Designing a minibinder against a Staphylococcus haemolyticus protein

The target is a nucleotidyltransferase domain-containing protein from Staphylococcus haemolyticus.

Target sequence: MYLQGSYRNNTNIFGSSDVDIVVQSNATFFSNISKLEAYERKIYNQTFDEATYTWRYFKNDVIKTLQYAFGSSNVEIGNKSIKIFTEDYEADVIPCFEYRNYLSFGNSEEDREYIPGIKFFTTDKGESIINYPKKHYVFGVDKNERTNNYYKPTIRIFKNIKKQLIKKKELQKK

Starting binder sequence: DREQLIFILMIDLLILYLILRQSGLNVSPEEFKEIARSLFKAFFAENGVDDVNDEEFEEFWKKFEKILSKIDERRR

The predicted pose of the binder on its target:
């Protein structure tokens, strides 16, 4: 399991704040497999079990943690994001899961290609929203790795998501 | 600015702490402090700030630790 938090530079996802903090849980991921051939979907379904983890548990725990940290009056629970206010700063926090838009799938990892994104759900109706951030940091700790009695921290930067999509679309036209 | 980066990092580390506890990983307070120290330095470096020192981290950690203590008491 890979745990991550992320920060998006220059552009927030919802246009209401200069800072979007995307917090991705790796407890599960969501997939679009509609572009796969029937045999690829069969291999996919044999490889992964359907997840039982719910977004409500993750989102509610994030809300409670932020309310304890900043005070309930400084945390606004929106339909799409959790907004945090201080005297000098504000941020939108978006709890989400990994989203994989699969282009191909097979038994070996080299046959598994997908467009990475995020998926989260609205508070009111539980409607899903899928986004492909231009750039974000992934904060995390590798689940099975220790360094000198400590977990190894990681920061990764995802870039060029649009470029990857254009390249994959060109290959699909064959 | 530097204070905005600290604000963002505070949010990220709080939520990382939550995720680690929910995932059943046994992370001691000492282990989490070292994770936070490494992420503090790396986060500022990725945002073009190379001159953070241990005193700045300890000041940050002092504030963060107070928040964690409050969260742990209230969850019980």
């Amino acid at each position: 399991m890979y745990l991550q938090g992320s920060y998006r530079n220059n552009t927030n996802i919802f246009g209401s704040s200069d800072v979007d903090i995307v917090v991705q849980s790796n407890a599960t991921f969501f997939s679009n497999i509609s572009k796969l051939e029937a045999y690829e979907r069969k291999i996919y379904n044999q490889t992964f079990d359907e997840a039982t983890y719910t977004w409500r548990y993750f989102k509610n725990d994030v809300i409670k943690t932020l309310q304890y940290a900043f005070g309930s009056s400084n945390v606004e629970i929106g339909n799409k994001s959790i907004k945090i206010f201080t005297e000098d700063y504000e941020a939108d926090v978006i709890p989400c899961f990994e989203y994989r838009n699969y282009l191909s799938f097979g038994n070996s990892e080299e046959d598994r290609e997908y467009i990475p994104g995020i998926k989260f759900f609205t508070t009111d109706k539980g409607e899903s929203i899928i986004n492909y951030p231009k750039k974000h940091y992934v904060f995390g700790v590798d689940k099975n790795e220790r360094t000198n009695n400590y977990y190894k921290p990681t920061i990764r930067i995802f870039k060029n998501i649009k470029k990857q999509l254009i390249k994959k679309k060109e290959l699909q036209k064959k | 600015d530097r204070e905005q980066l600290i604000f963002i990092l505070m949010i990220d580390l709080l939520i990382l702490y939550l995720i680690l506890r929910q995932s059943g990983l046994n992370v001691s307070p000492e282990e989490f402090k070292e994770i936070a120290r490494s992420l503090f330095k790396a986060f500022f470096a990725e945002n073009g700030v190379d001159d953070v020192n241990d005193e700045e981290f300890e000041e940050f950690w002092k504030k963060f630790e107070k928040i964690l203590s409050k969260i742990d008491e209230r969850r019980r």

All structures and binding effects described here are computed predictions, not measurements.

Round 1 tests Ile15→Lys in the binder's first helix: predicted binding deteriorates sharply versus the reference, the best design so far, which at this point is the starting binder. Ile15 rests against target Val23 and Val62, whereas the lysine variant cannot be placed on the target with confidence. Burying a charge among these nonpolar side chains is probably too costly, and the mutation is discarded.

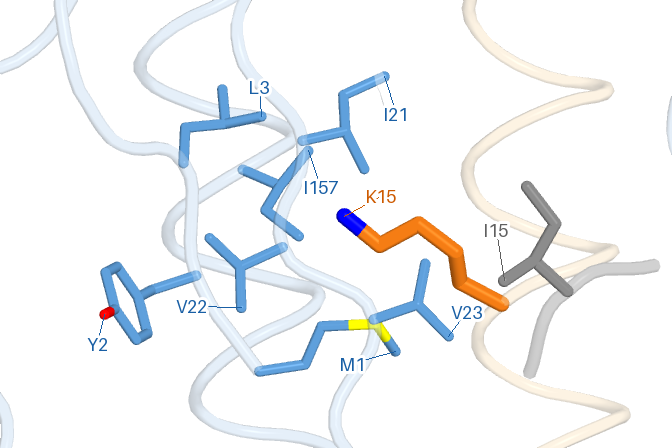
Ile15→Lys near target Ile21 and Val23, with the old side chain in gray, the new one in orange and target residues in blue. Throughout, dashed lines are the polar contacts of just the one model drawn; only those that persist from model to model count as bonds in the text.

In round 2, the predicted grip of the Leu39→Asn variant neither tightens nor loosens. Leu39, in the second helix, meets target Phe139, Pro153 and Ile155. The polar asparagine finds no lasting partner, and the binder shifts position. The contacts do not explain why losing this nonpolar patch costs so little. Leucine stays.

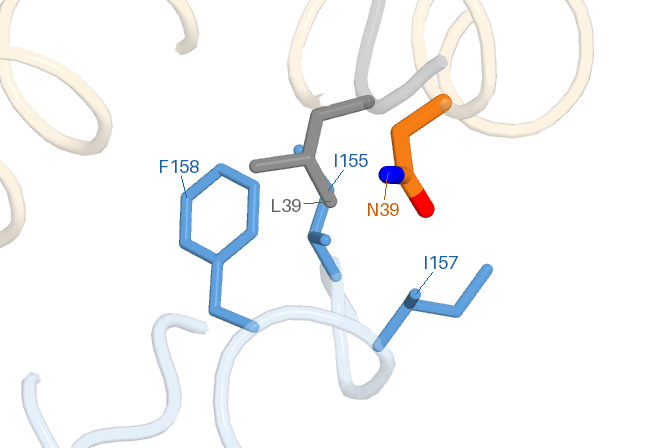
Leu39→Asn near target Ile155, Ile157 and Phe158, with the old binder overlaid on the new pose.

Round 3 brings Gln4→Met, after which modelled binding moves neither up nor down. Near the start of the first helix, glutamine touches target Val19 and Tyr89. Methionine keeps Tyr89 and trades Val19 for target Tyr7, apparently an even exchange. The reference is unchanged.

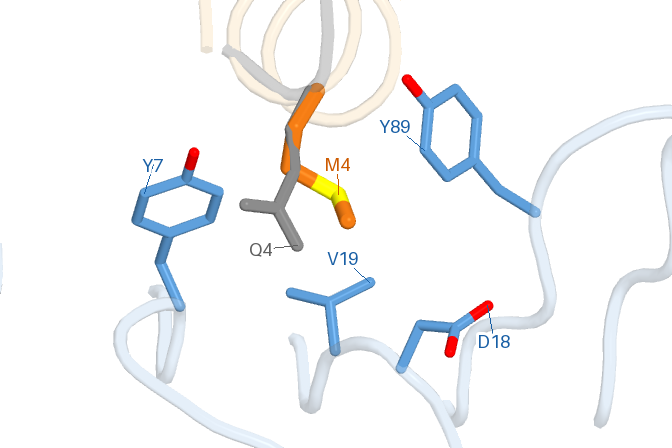
Gln4→Met beside target Tyr7, Val19 and Tyr89, with the old binder overlaid on the new pose.

Round 4 tests Asp12→Met: predicted binding improves over the reference. Asp12, in the first helix, holds a carboxylate against target Phe139, while methionine lies against both Phe139 and Tyr137. A flexible, nonpolar chain probably suits these rings better than a charge that must shed water to approach them. This variant becomes the reference.

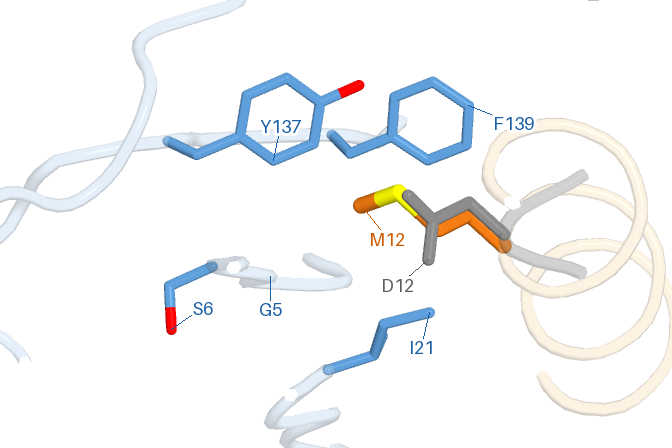
Asp12→Met with target Ile21, Tyr137 and Phe139.

Round 5 combines Glu3→Gly and Ile15→Leu in the first helix with Arg74→Lys and Arg75→Phe in the third, and the predicted grip on the target tightens. Gly3 gives up most of the contact that glutamate made with target Tyr89. Leu15 retains target Val23 and Val62 and adds Met1 and Val93. Lys74 stays against target Tyr68 but loses arginine's hydrogen bond to it. Where Arg75 had no stable partner, phenylalanine settles against target Asp61, Lys64 and Tyr68. Fuller packing at positions 15 and 75 could explain the gain, but no single mutation can be credited. All four pass into the new reference.

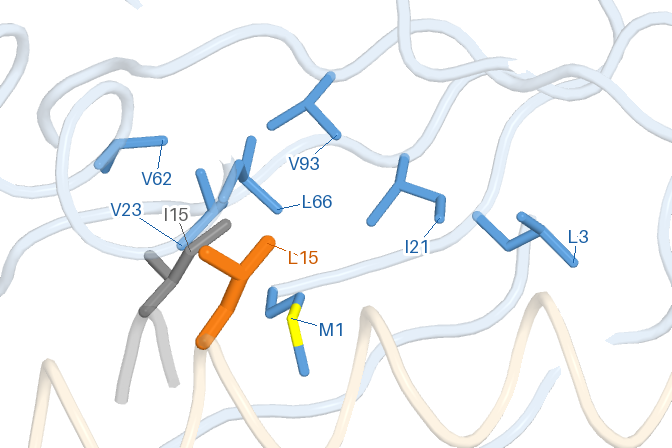
Ile15→Leu among target Met1, Val23, Val62 and Val93.

In round 6, Phe43→Asn moves computed binding neither up nor down. The second helix loses a ring that lay against target Tyr137, and asparagine only grazes target Ile157. The binder shifts, bringing its Ile8 to target Ile21 and its Leu15 to target Leu66, which may offset the loss. Phenylalanine is retained.

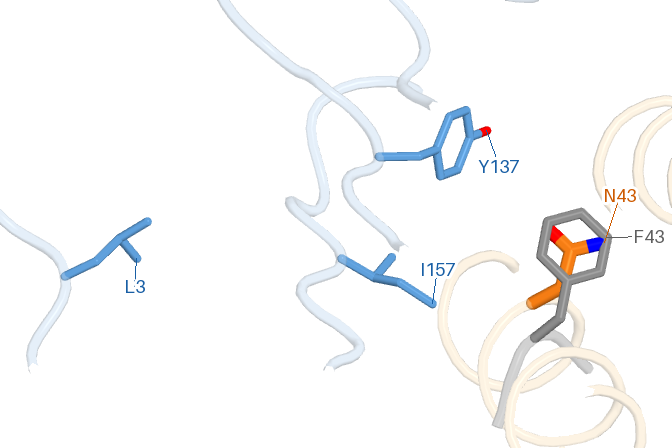
Phe43→Asn near target Tyr137 and Ile157.

Round 7 tests Phe7→Tyr, Met12→Gln, Glu31→His and Lys70→Ala together: predicted binding deteriorates versus the reference. In the first helix, tyrosine keeps most of phenylalanine's neighbors and forms a hydrogen bond to the backbone of target Ile84. Gln12 keeps target Phe139 and gains Ile157, but lets go of Met1 and Ile21. Glu31 in the second helix and Lys70 in the third only brushed target Tyr150 and Tyr68, respectively, and their replacements make no stable contact. The pose also changes. Added polarity at positions 7 and 12 is a plausible cause, though the effects cannot be separated. None of the four is kept.

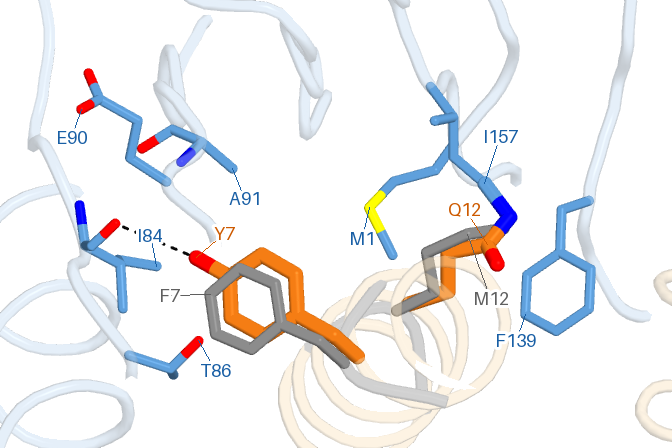
Phe7→Tyr and Met12→Gln with target Met1, Ile84, Phe139 and Ile157.

In round 8, the Glu46→Tyr variant is expected to grip the target about as firmly as the reference. Glu46, late in the second helix, touches target Ile157, and tyrosine reaches Tyr137 as well. The additional aromatic contact seems to be worth little, so glutamate stays.

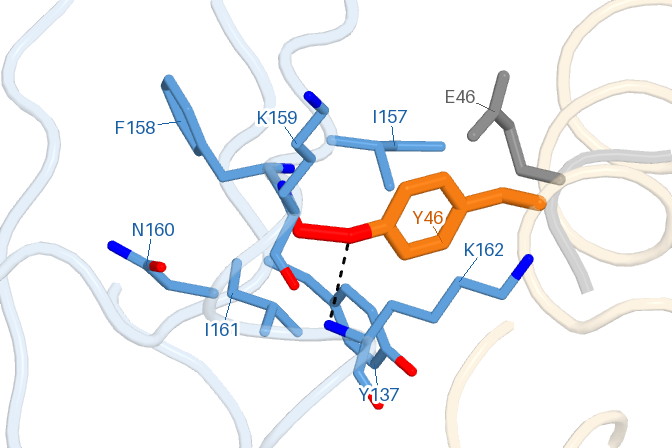
Glu46→Tyr beside target Tyr137 and Ile157.

Round 9 introduces Leu16→Met, and modelled binding moves neither up nor down. This first-helix side chain switches from target Phe139 to target Leu3 as the binder shifts. One nonpolar contact replaces another, which may be why little changes. The reference stands.

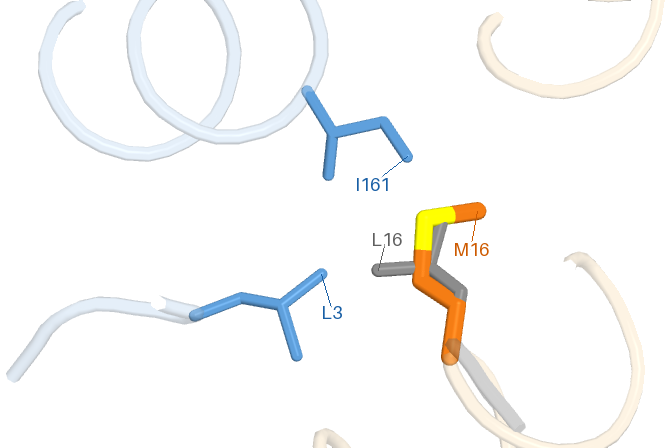
Leu16→Met near target Leu3 and Ile161, with the old binder overlaid on the new pose.

Round 10 tests Ile8→Met: predicted binding holds steady versus the reference. Isoleucine, in the first helix, contacts target Leu3 and Val19, while methionine lies against Asp20 and Ile21 instead. The site appears to accommodate either a branched or an unbranched nonpolar chain. Isoleucine is retained.

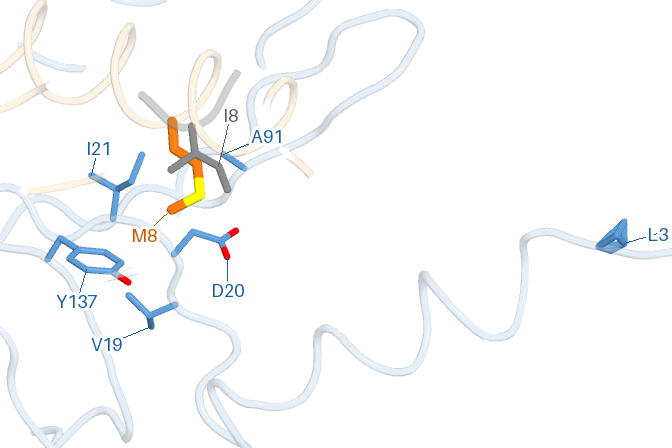
Ile8→Met with target Leu3, Val19, Asp20 and Ile21.

In round 11, the predicted grip of the Leu18→Arg variant tightens. Leu18, in the first helix, sits against target Asp61 and Val62, offering the acid no polar partner. Arginine forms a salt bridge with Asp61 and rests against target Thr65. Charge pairing probably drives the gain, although neighboring contacts also rearrange. Unlike position 15, just a helical turn away, this site offers a positive charge a countercharge. The variant becomes the reference.

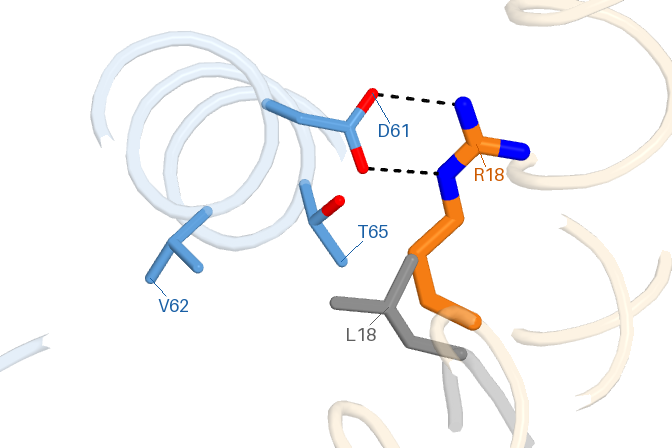
Leu18→Arg beside target Asp61, Val62 and Thr65.

Round 12 brings Glu46→Phe, which moves computed binding neither up nor down. Like tyrosine before it, phenylalanine adds target Tyr137 to the existing contact with Ile157. A ring here seems to offer no advantage, with or without a hydroxyl, and the mutation is set aside.

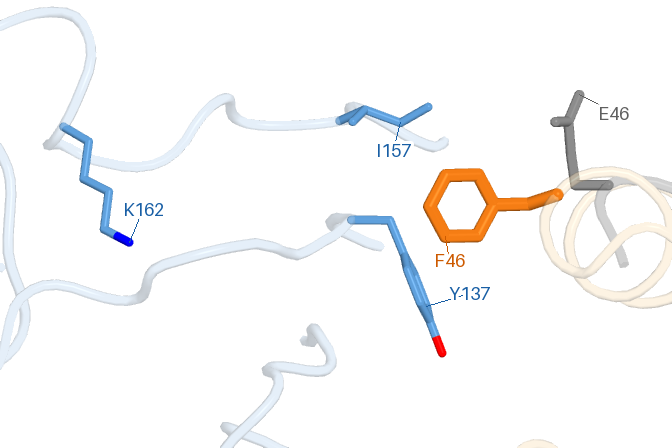
Glu46→Phe near target Tyr137, Ile157 and Lys162.

Round 13 tests Gln22→Arg: predicted binding holds steady versus the reference. Gln22, at the end of the first helix, only skims target Asp61. Arginine forms a salt bridge with that residue and leans on target Tyr57. Since binder Arg18 already pairs with Asp61, another positive charge may have little to add. Glutamine stays.

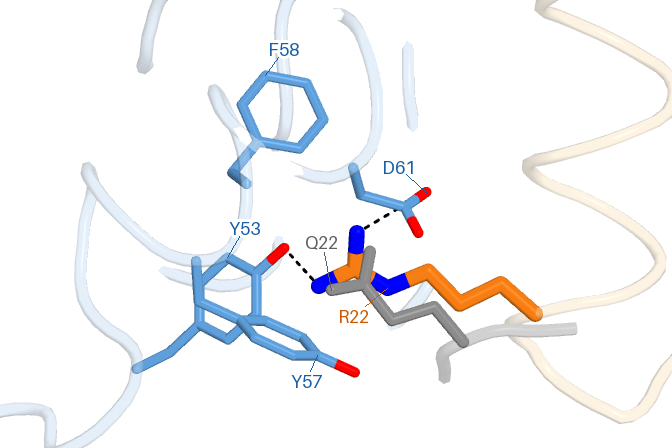
Gln22→Arg with target Tyr57, Phe58 and Asp61.

Round 14 combines Gln4→Asn, Glu46→Lys, Lys74→Tyr and Phe75→Tyr, and the modelled grip neither tightens nor loosens. The shorter Asn4 still touches target Tyr89 but loses glutamine's hydrogen bond to the backbone of target Glu90. Lys46 keeps the contact with target Ile157, and Tyr74 the one with target Tyr68. Tyr75 exchanges phenylalanine's packing against target Lys64, Thr65 and Tyr68 for hydrogen bonds to Asp61 and Thr65. Gains and losses may cancel, or each may be small. The set is not carried forward.

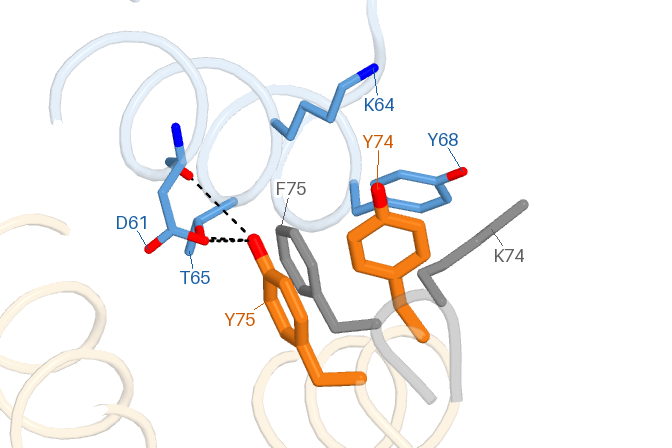
Phe75→Tyr and Lys74→Tyr beside target Asp61, Lys64, Thr65 and Tyr68.

In round 15, Glu31→Gln moves predicted binding neither up nor down. In the current reference, this second-helix glutamate forms a salt bridge with target Arg146, whereas the neutral glutamine just brushes target Asn149. The bridge, absent from some earlier models, seems to contribute little. The reference is unchanged.

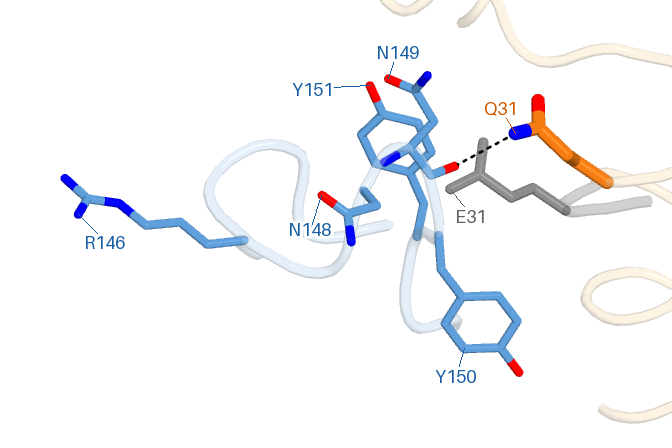
Glu31→Gln near target Arg146, Asn149 and Tyr150.

Round 16 tests Asn47→His: computed binding holds steady versus the reference. At the end of the second helix, asparagine makes only glancing contact with target Ile161, while histidine lies against target Tyr137. As at position 46, bringing a ring to this tyrosine appears to add little. Asparagine is retained.

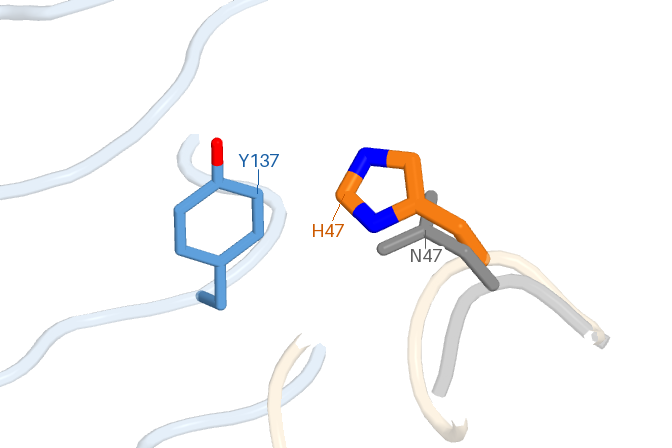
Asn47→His beside target Tyr137, with the old binder overlaid on the new pose.

In round 17, the predicted grip of the Phe7→Met variant loosens greatly. The phenyl ring, on the first helix, nestles among target Phe70, Ile84, Thr86, Tyr89, Glu90 and Ala91. Methionine keeps only Tyr89 and Ala91, and binder Gln4 loses its hydrogen bond to the Glu90 backbone. Nonpolar character alone is apparently insufficient, and the pocket seems to need the breadth of a ring. The mutation is discarded.

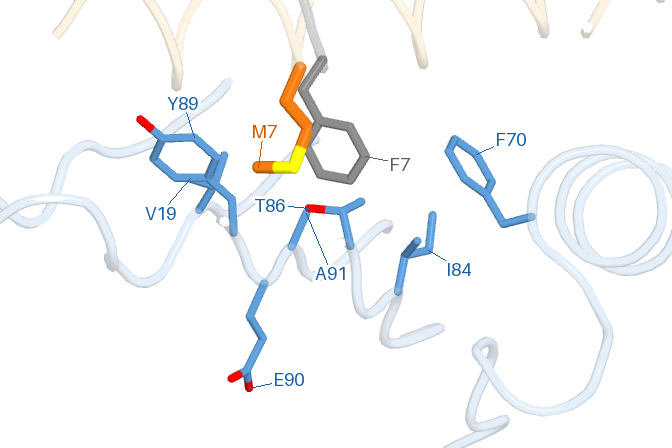
Phe7→Met among target Phe70, Ile84, Thr86, Tyr89, Glu90 and Ala91.

Round 18 introduces Leu39→Phe, and modelled binding moves neither up nor down. The larger side chain on the second helix retains target Phe139 and Ile155 but loses Pro153. Together with the asparagine result, this suggests that position 39 is tolerant of both size and polarity. Leucine stays.

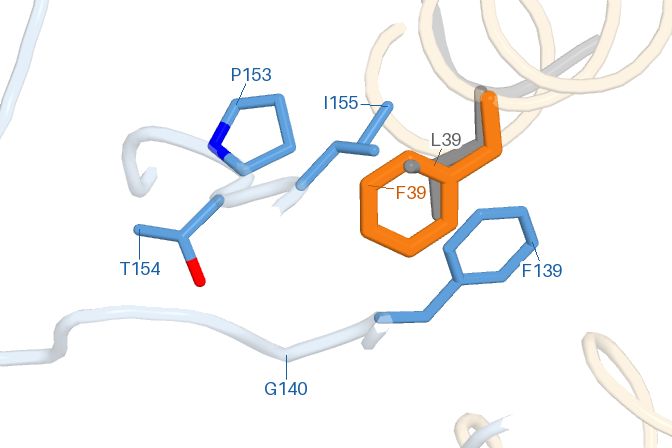
Leu39→Phe with target Phe139, Pro153 and Ile155.

The best design overall is the reference established in round 11, which carries Glu3→Gly, Asp12→Met, Ile15→Leu, Leu18→Arg, Arg74→Lys and Arg75→Phe. It is predicted to bind far better than the starting binder, and its interface is modelled with confidence.

Final binder sequence: DRGQLIFILMIMLLLLYRILRQSGLNVSPEEFKEIARSLFKAFFAENGVDDVNDEEFEEFWKKFEKILSKIDEKFR

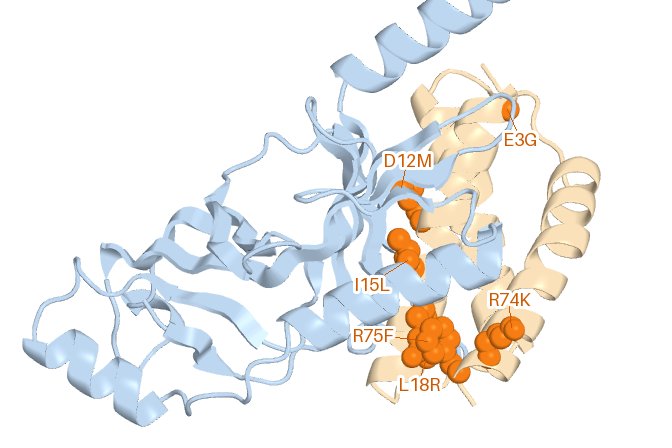
The final complex, with the target in pale blue, the binder in pale orange and the side chains that differ from the start as orange spheres.

The predictions favor a binder whose first helix carries the key interactions. Position 7 is best served by phenylalanine in the pocket around target Phe70, Ile84 and Tyr89. Position 12 favors a nonpolar chain such as methionine against target Tyr137 and Phe139, and position 15 an aliphatic residue such as leucine near target Val23. At position 18, arginine is favored as a partner for target Asp61. Phenylalanine at position 75, against target Lys64, Thr65 and Tyr68, belongs to the best design, but its own contribution is untested.

The predictions argue against lysine at position 15, aspartate at position 12 and methionine in place of the ring at position 7. They show little reward for another positive charge near target Asp61, or for rings at binder positions 46 and 47, and the second helix tolerates every single substitution tried. What they favor is a close nonpolar fit along the first helix, with a charge placed where the target offers it an unclaimed partner.